# Side-chain substitutions in a minibinder against a flavin reductase

The target is a flavin reductase from Rhodospirillales: MTSTPPLDPRAFRSALGCFATGIAVITTLAPDGAPVGVTVNSFSSVSLDPPLVQFCLGRTAASFAAFSAAPSFVVNILAADQEELSGRFSRRDLDDRWSGVAVEPSASGVPVLSGCLARLECDREHLLDGGDHVIVLGRVRRLASREDGAPLLYFRGGYAQIA

The starting binder has 86 residues: HDFENMSIEELFAELFSLFEENGEDTSELYQLYEFYKIFKDDEKYAKNLREDLIRFLEAYEEDPSEDLFDEFLEFLFDRYFDFNFR

The binder's second helix lies against target Glu83, Gly87, Arg91 and the stretch from Tyr154 to Tyr159. Its C-terminal tail runs from target Arg92 toward Val38, Thr39 and Asn41, while its acidic residues pair with target Arg10, Arg13 and Arg91.

All structures and effects here come from a structure prediction model, not from measurement, and real binding may differ. Each step substitutes binder residues in the reference, the best design so far, which is initially the starting binder.

## Step 1: D25S/S27L/F81L

The model suggests that D25S/S27L/F81L raises affinity for the target. On helix 2, Leu27 gives up serine's hydrogen bond to the target Arg156 backbone but adds packing against Arg13 and Ser14. Ser25 only grazes the target, and Leu81 retains a backbone bond to Arg92. All three carry forward, their separate contributions unknown.

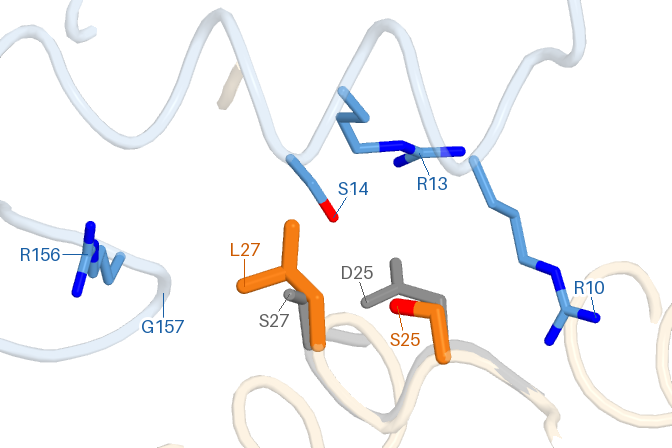
S27L and D25S near target Arg13 and Arg156, with the old binder overlaid on the new pose (old side chains gray, new orange, target blue). These views use one predicted model apiece and draw its polar contacts as dashes; the description keeps to bonds found in a majority of the models.

## Step 2: E28Q/D70E/D78F

With E28Q/D70E/D78F in place, the modelled binder underperforms the reference. Neutral Gln28 loses the salt bridge to target Arg13, and the longer Glu70 loses the one to Arg10. New packing of Phe78 on Arg92 apparently cannot compensate, so the reference stands.

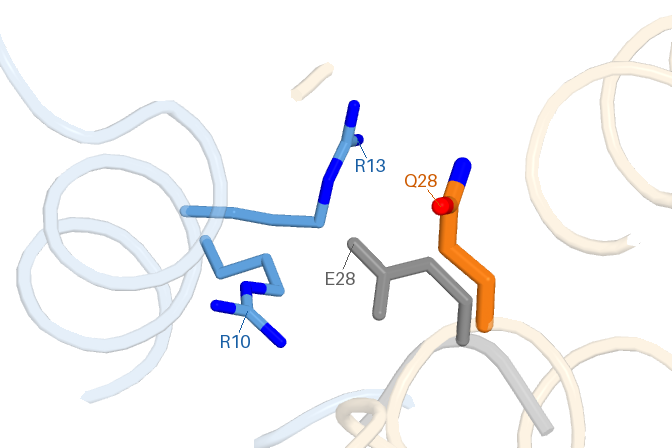
E28Q beside target Arg10 and Arg13.

## Step 3: Y30F/Y45F/L73F

With Y30F/Y45F/L73F, the binder is expected to bind about as tightly. Phe30 extends its packing to target Gly158 and Phe45 settles against Arg91, but Phe73 loses leucine's contact with Arg10. These small changes may cancel, and none is kept.

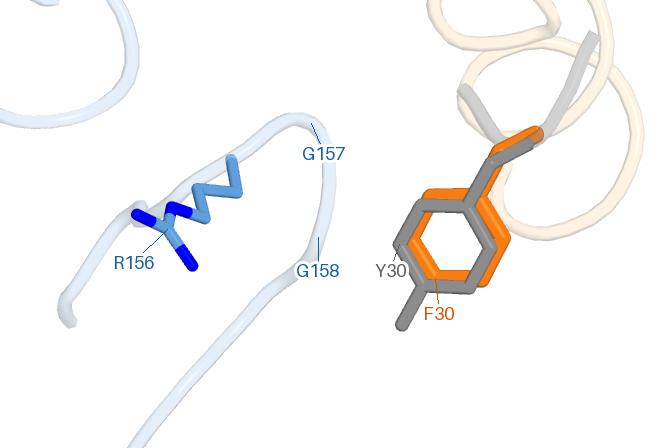
Y30F beside target Arg156, Gly157 and Gly158.

## Step 4: R86Y

The model suggests that R86Y leaves affinity higher than before. The binder's terminal arginine packed only on target Cys56. Tyrosine also reaches Leu16, Ser42 and His133, while preserving the backbone bond to Asn41. A neutral ring probably fills this partly nonpolar site better than a charged chain near target Arg13. Tyr86 joins the reference.

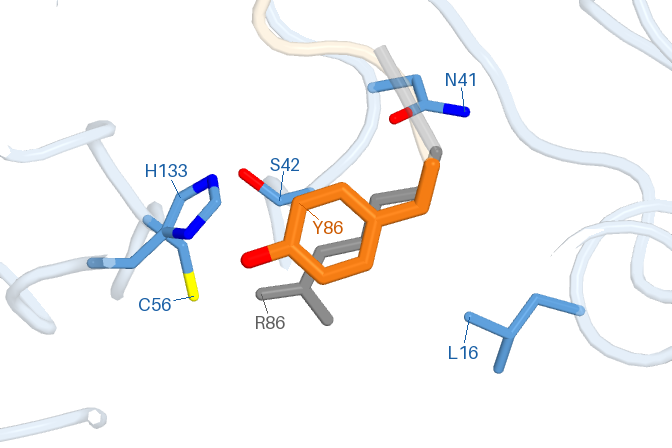
R86Y among target Leu16, Asn41, Ser42, Cys56 and His133.

## Step 5: L27V/F83Y/F85W

With L27V/F83Y/F85W, the prediction falls below the reference. In the tail, Tyr83 gains a hydrogen bond to target Arg13 and Trp85 gains one to Ser90. However, the shorter Val27 leaves Arg13, and binder Asn84 loses its packing on Val38. Extra hydrogen bonds do not guarantee a better design, and the set is dropped.

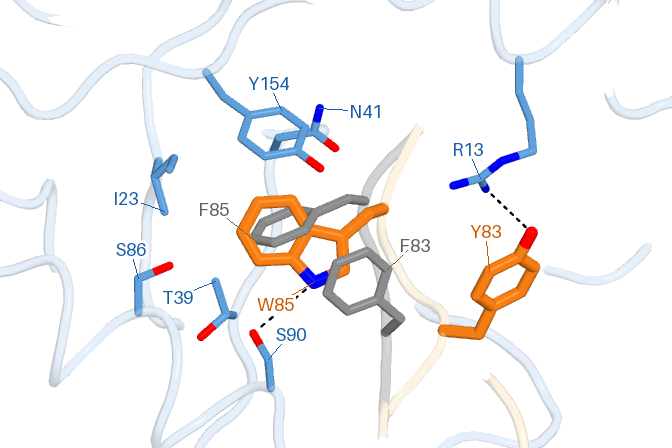
F85W and F83Y near target Arg13, Ser90 and Tyr154.

## Step 6: L27E/E34M/R79K

With L27E/E34M/R79K, predicted binding is essentially unchanged. Glu27 gives up leucine's packing on target Arg13, which suggests that this contact is dispensable. Positions 34 and 79 have little contact before or after. The reference is retained.

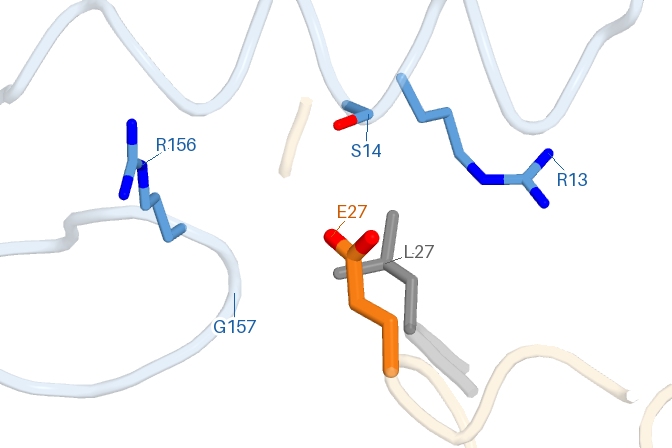
L27E near target Arg13, Ser14 and Arg156.

## Step 7: F35Y

The model suggests that F35Y lowers affinity. Phe35, on helix 2, packs against target Gly87, Ser90 and Arg91. Tyrosine hydrogen-bonds to Ser90 but loses the other two contacts, perhaps because accommodating the hydroxyl displaces the ring. Phe35 stays.

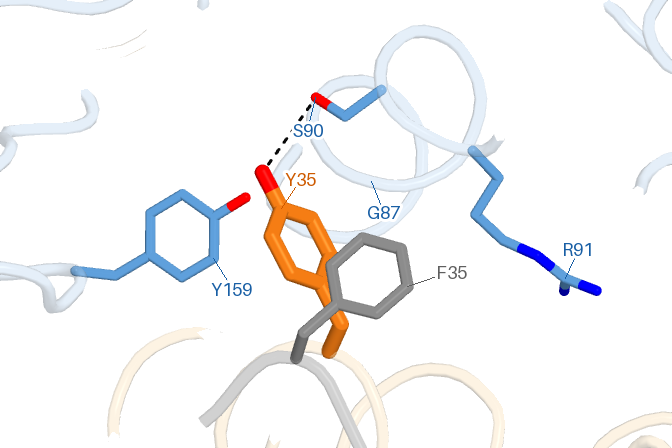
F35Y beside target Gly87, Ser90 and Arg91.

## Step 8: D70E/N84Y/F85V

With D70E/N84Y/F85V in place, the binder appears weaker than the reference in the model. Glu70 again fails to pair with target Arg10. Tyr84 touches His133 but abandons Val38 and the Gly58 backbone, and the small Val85 no longer reaches Ile23 or Thr39. Any of these could contribute, and none is adopted.

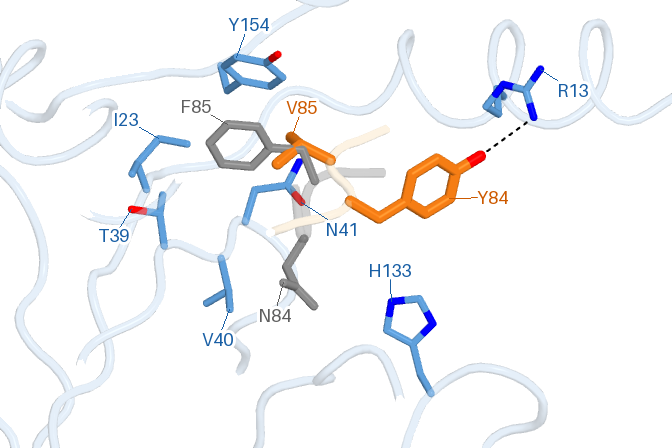
F85V and N84Y near target Ile23, Thr39 and His133.

## Step 9: F35Q/E66D/N84Q

With F35Q/E66D/N84Q, the binder is expected to hold about as tightly. Gln35 exchanges aromatic packing for a hydrogen bond to the target Gly87 backbone. Gln84 loses asparagine's contacts, and position 66 stays off the interface. The contacts do not clearly explain this tolerance. The reference is unchanged.

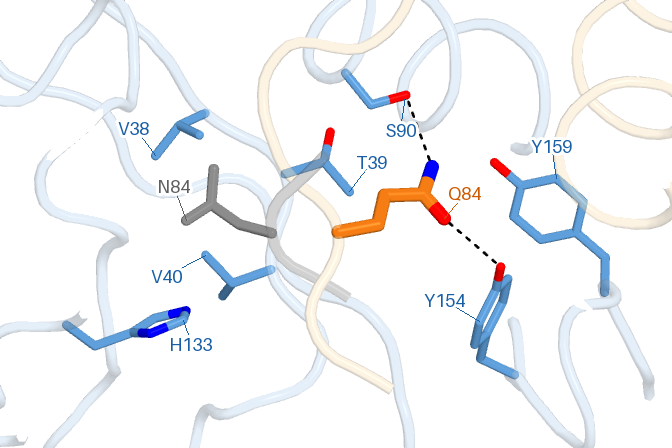
N84Q near target Val38, Thr39 and His133.

## Step 10: E28K/Y30N/E34D

The model suggests that E28K/Y30N/E34D leaves affinity far lower, and it cannot place the binder reliably. Glu28 had paired with both target Arg10 and Arg13, so repulsion of a lysine is a plausible cause. Tyr30 had packed on Gly157 and Gly158, which Glu34 merely brushed. The variant is discarded.

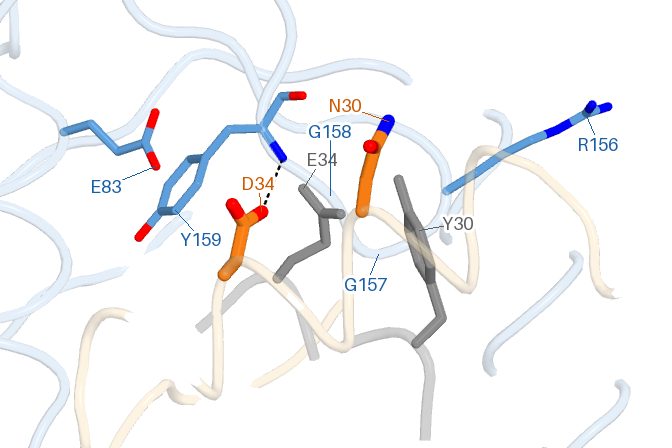
E34D and Y30N near target Glu83 and Arg156 to Tyr159.

## Step 11: K44R/R79M/L81Y

With K44R/R79M/L81Y, the modelled binder falls short of the reference. Arg44, on helix 3, gains a salt bridge to target Asp95, Met79 remains peripheral, and Tyr81 keeps the backbone bond to Arg92. Binder Asn84 slips off Val38, but the contacts offer no clear explanation. Nothing carries forward.

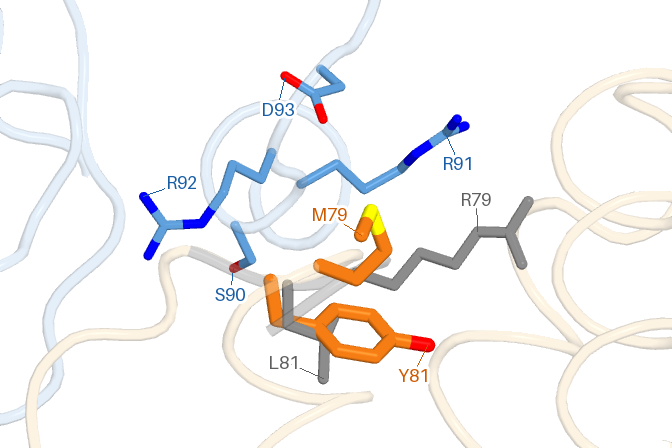
L81Y and R79M beside target Ser90 to Asp93.

## Step 12: Q31Y/F39Y/D82N

With Q31Y/F39Y/D82N, the binder is expected to bind much less tightly, though its placement is uncertain. Three well-connected residues change at once. Gln31 had hydrogen-bonded to target Arg13 and Tyr154, Phe39 had packed on Glu84, Gly87 and Arg91, and Asp82 had bonded to the Ala62 and Ser90 backbones. Their effects cannot be separated, and all three originals stay.

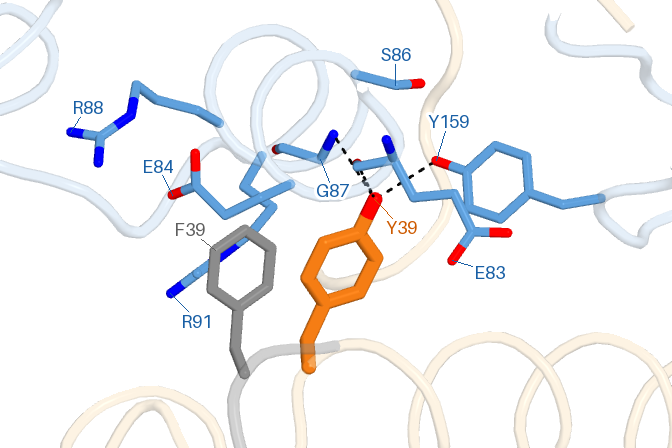
F39Y near target Glu84, Gly87 and Arg91.

## Step 13: L27R/I38L/L73I

The model suggests that L27R/I38L/L73I reduces affinity. Arg27 packs on target Ser14 and Arg156, bringing positive charge to an already basic surface, which may be unfavorable. Binder Gln31 also loses its bond to Arg13. Leu38 shifts from target Glu84 and Tyr159 to Glu83, and Ile73 makes no lasting contact. The reference stands.

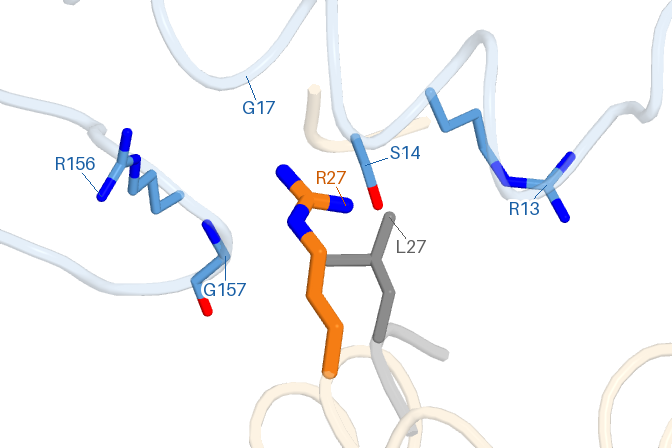
L27R near target Arg13, Ser14 and Arg156.

## Step 14: R79Y/Y80K/N84A

With R79Y/Y80K/N84A in place, the prediction falls far below the reference. Tyr79 remains peripheral and Lys80 keeps the backbone bond to target Arg92. Ala84 loses Val38 and Gly58, while binder Tyr86 loses Ser42 and His133. Since step 9 tolerated losing the Asn84 contacts, wider loosening of the tail or the new charge at 80 may matter. The set is dropped.

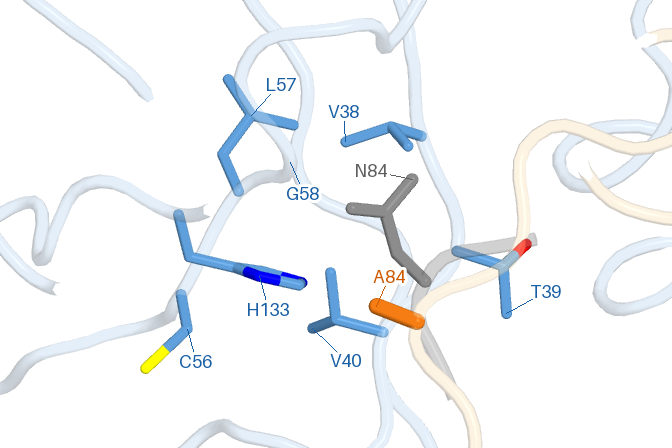
N84A near target Val38, Cys56 and Gly58.

## Step 15: D82E

With D82E, the binder is expected to bind less tightly. Glutamate keeps the bonds to target Ala62 and Ser90 and adds packing on Ala62 and Arg92. Yet binder Asn84 loses Val38, Tyr86 loses Ser42, and Gln31 loses its bond to Arg13. The extra methylene probably shifts the tail, so Asp82 is retained.

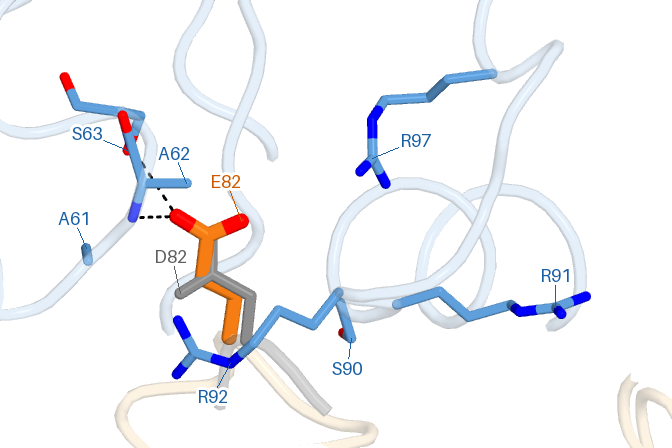
D82E between target Ala61, Ala62, Ser90 and Arg92.

## Step 16: F35H/R79N/D82M

The model suggests that F35H/R79N/D82M sharply lowers affinity, and it finds no dependable binding arrangement. Methionine lacks the carboxylate that Asp82 offers the target Ala62 backbone, and histidine alters the ring that lay on Gly87. Arg79 had little contact to lose. These explanations are tentative, and the variant is discarded.

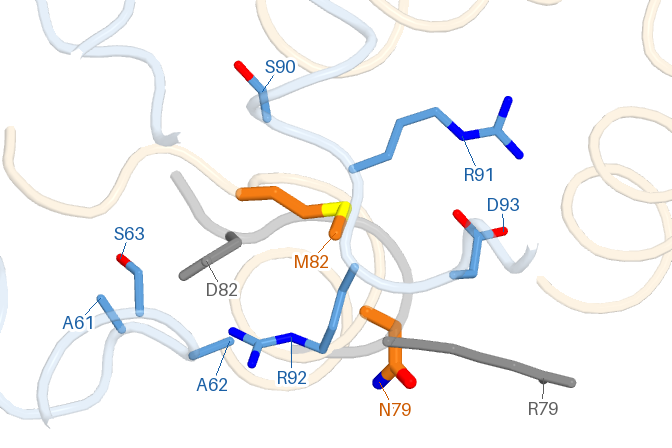
D82M and R79N near target Ala62 and Arg92, with the variant overlaid on the earlier design's pose.

## Step 17: E24Q/Y30N/I38L

With E24Q/Y30N/I38L in place, the binder is predicted to outbind the reference. Asn30 trades some ring packing for a hydrogen bond to the target Arg156 backbone, and binder Gln31 gains a backbone bond to Gly157. Leu38 moves onto Gly87 and Arg91, while Gln24 just brushes Arg10. All three carry forward, although Glu28 loses its bridge to Arg13. Y30N and I38L featured in steps 10 and 13, which shows why a group's result cannot be assigned to each member.

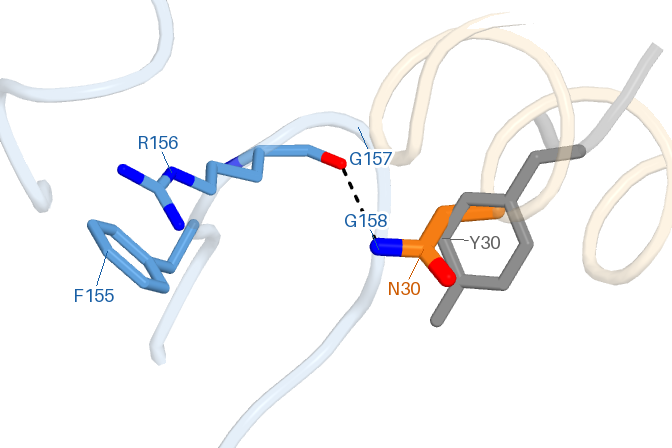
Y30N beside target Phe155 to Gly158.

## Step 18: L27N/F35L/F85L

With L27N/F35L/F85L, the binder is expected to bind more tightly. Phe35 has no stable contact in the current reference, whereas Leu35 packs on target Gly87 and Arg91, perhaps fitting better beside Leu38. Asn27 stays on Arg156, and Leu85 keeps Thr39, Asn41 and Tyr154 while losing Ile23. Binder Gln24 and Ser25 now hydrogen-bond to Arg10. The three substitutions are kept together.

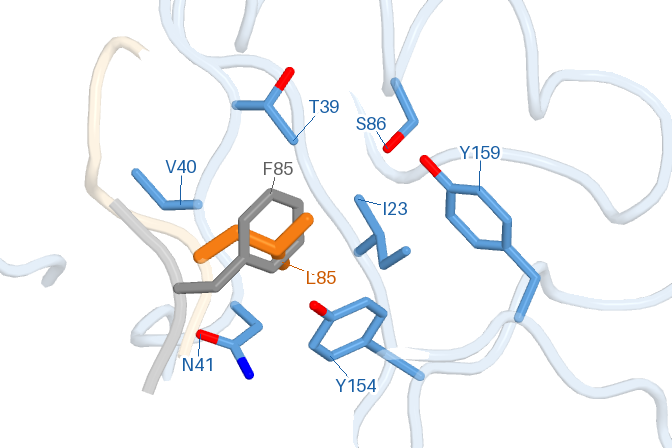
F85L near target Thr39, Asn41 and Tyr154.

## What the target asks of a binder

The best design combines steps 1, 4, 17 and 18: HDFENMSIEELFAELFSLFEENGQSTNELNQLYELYKLFKDDEKYAKNLREDLIRFLEAYEEDPSEDLFDEFLEFLFDRYLDFNLY

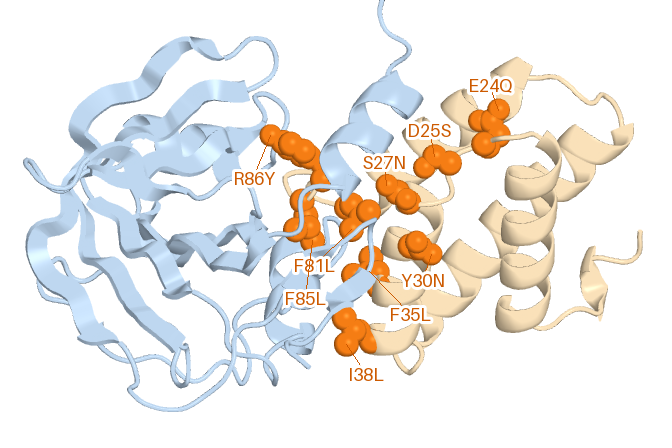
The final complex, with the target pale blue, the binder pale orange and side chains differing from the start as orange spheres.

This design is predicted to bind far better than the start, with a confidently modelled interface.

Toward target Arg10, Arg13 and Arg91, the predictions favor carboxylates at binder positions 28, 70 and 42. Along helix 2, they favor amides at 30 and 31 to meet the Tyr154 to Gly157 stretch, and nonpolar Leu35, Leu38 and Phe39 around Glu83, Gly87 and Arg91. Much of this evidence comes from grouped substitutions.

In the tail, backbone bonds from binder positions 78 and 80 to 82 hold target Ser90 and Arg92. The favored side chains are a short aspartate at 82, asparagine at 84, leucine at 85 and tyrosine at 86, the only gain traced to a single substitution.

The predictions argue against tyrosine at 35 and glutamate at 82, each tested alone. Less directly, they discourage positive charge at 27 or 28, a longer acid at 70, and alanine or tyrosine at 84.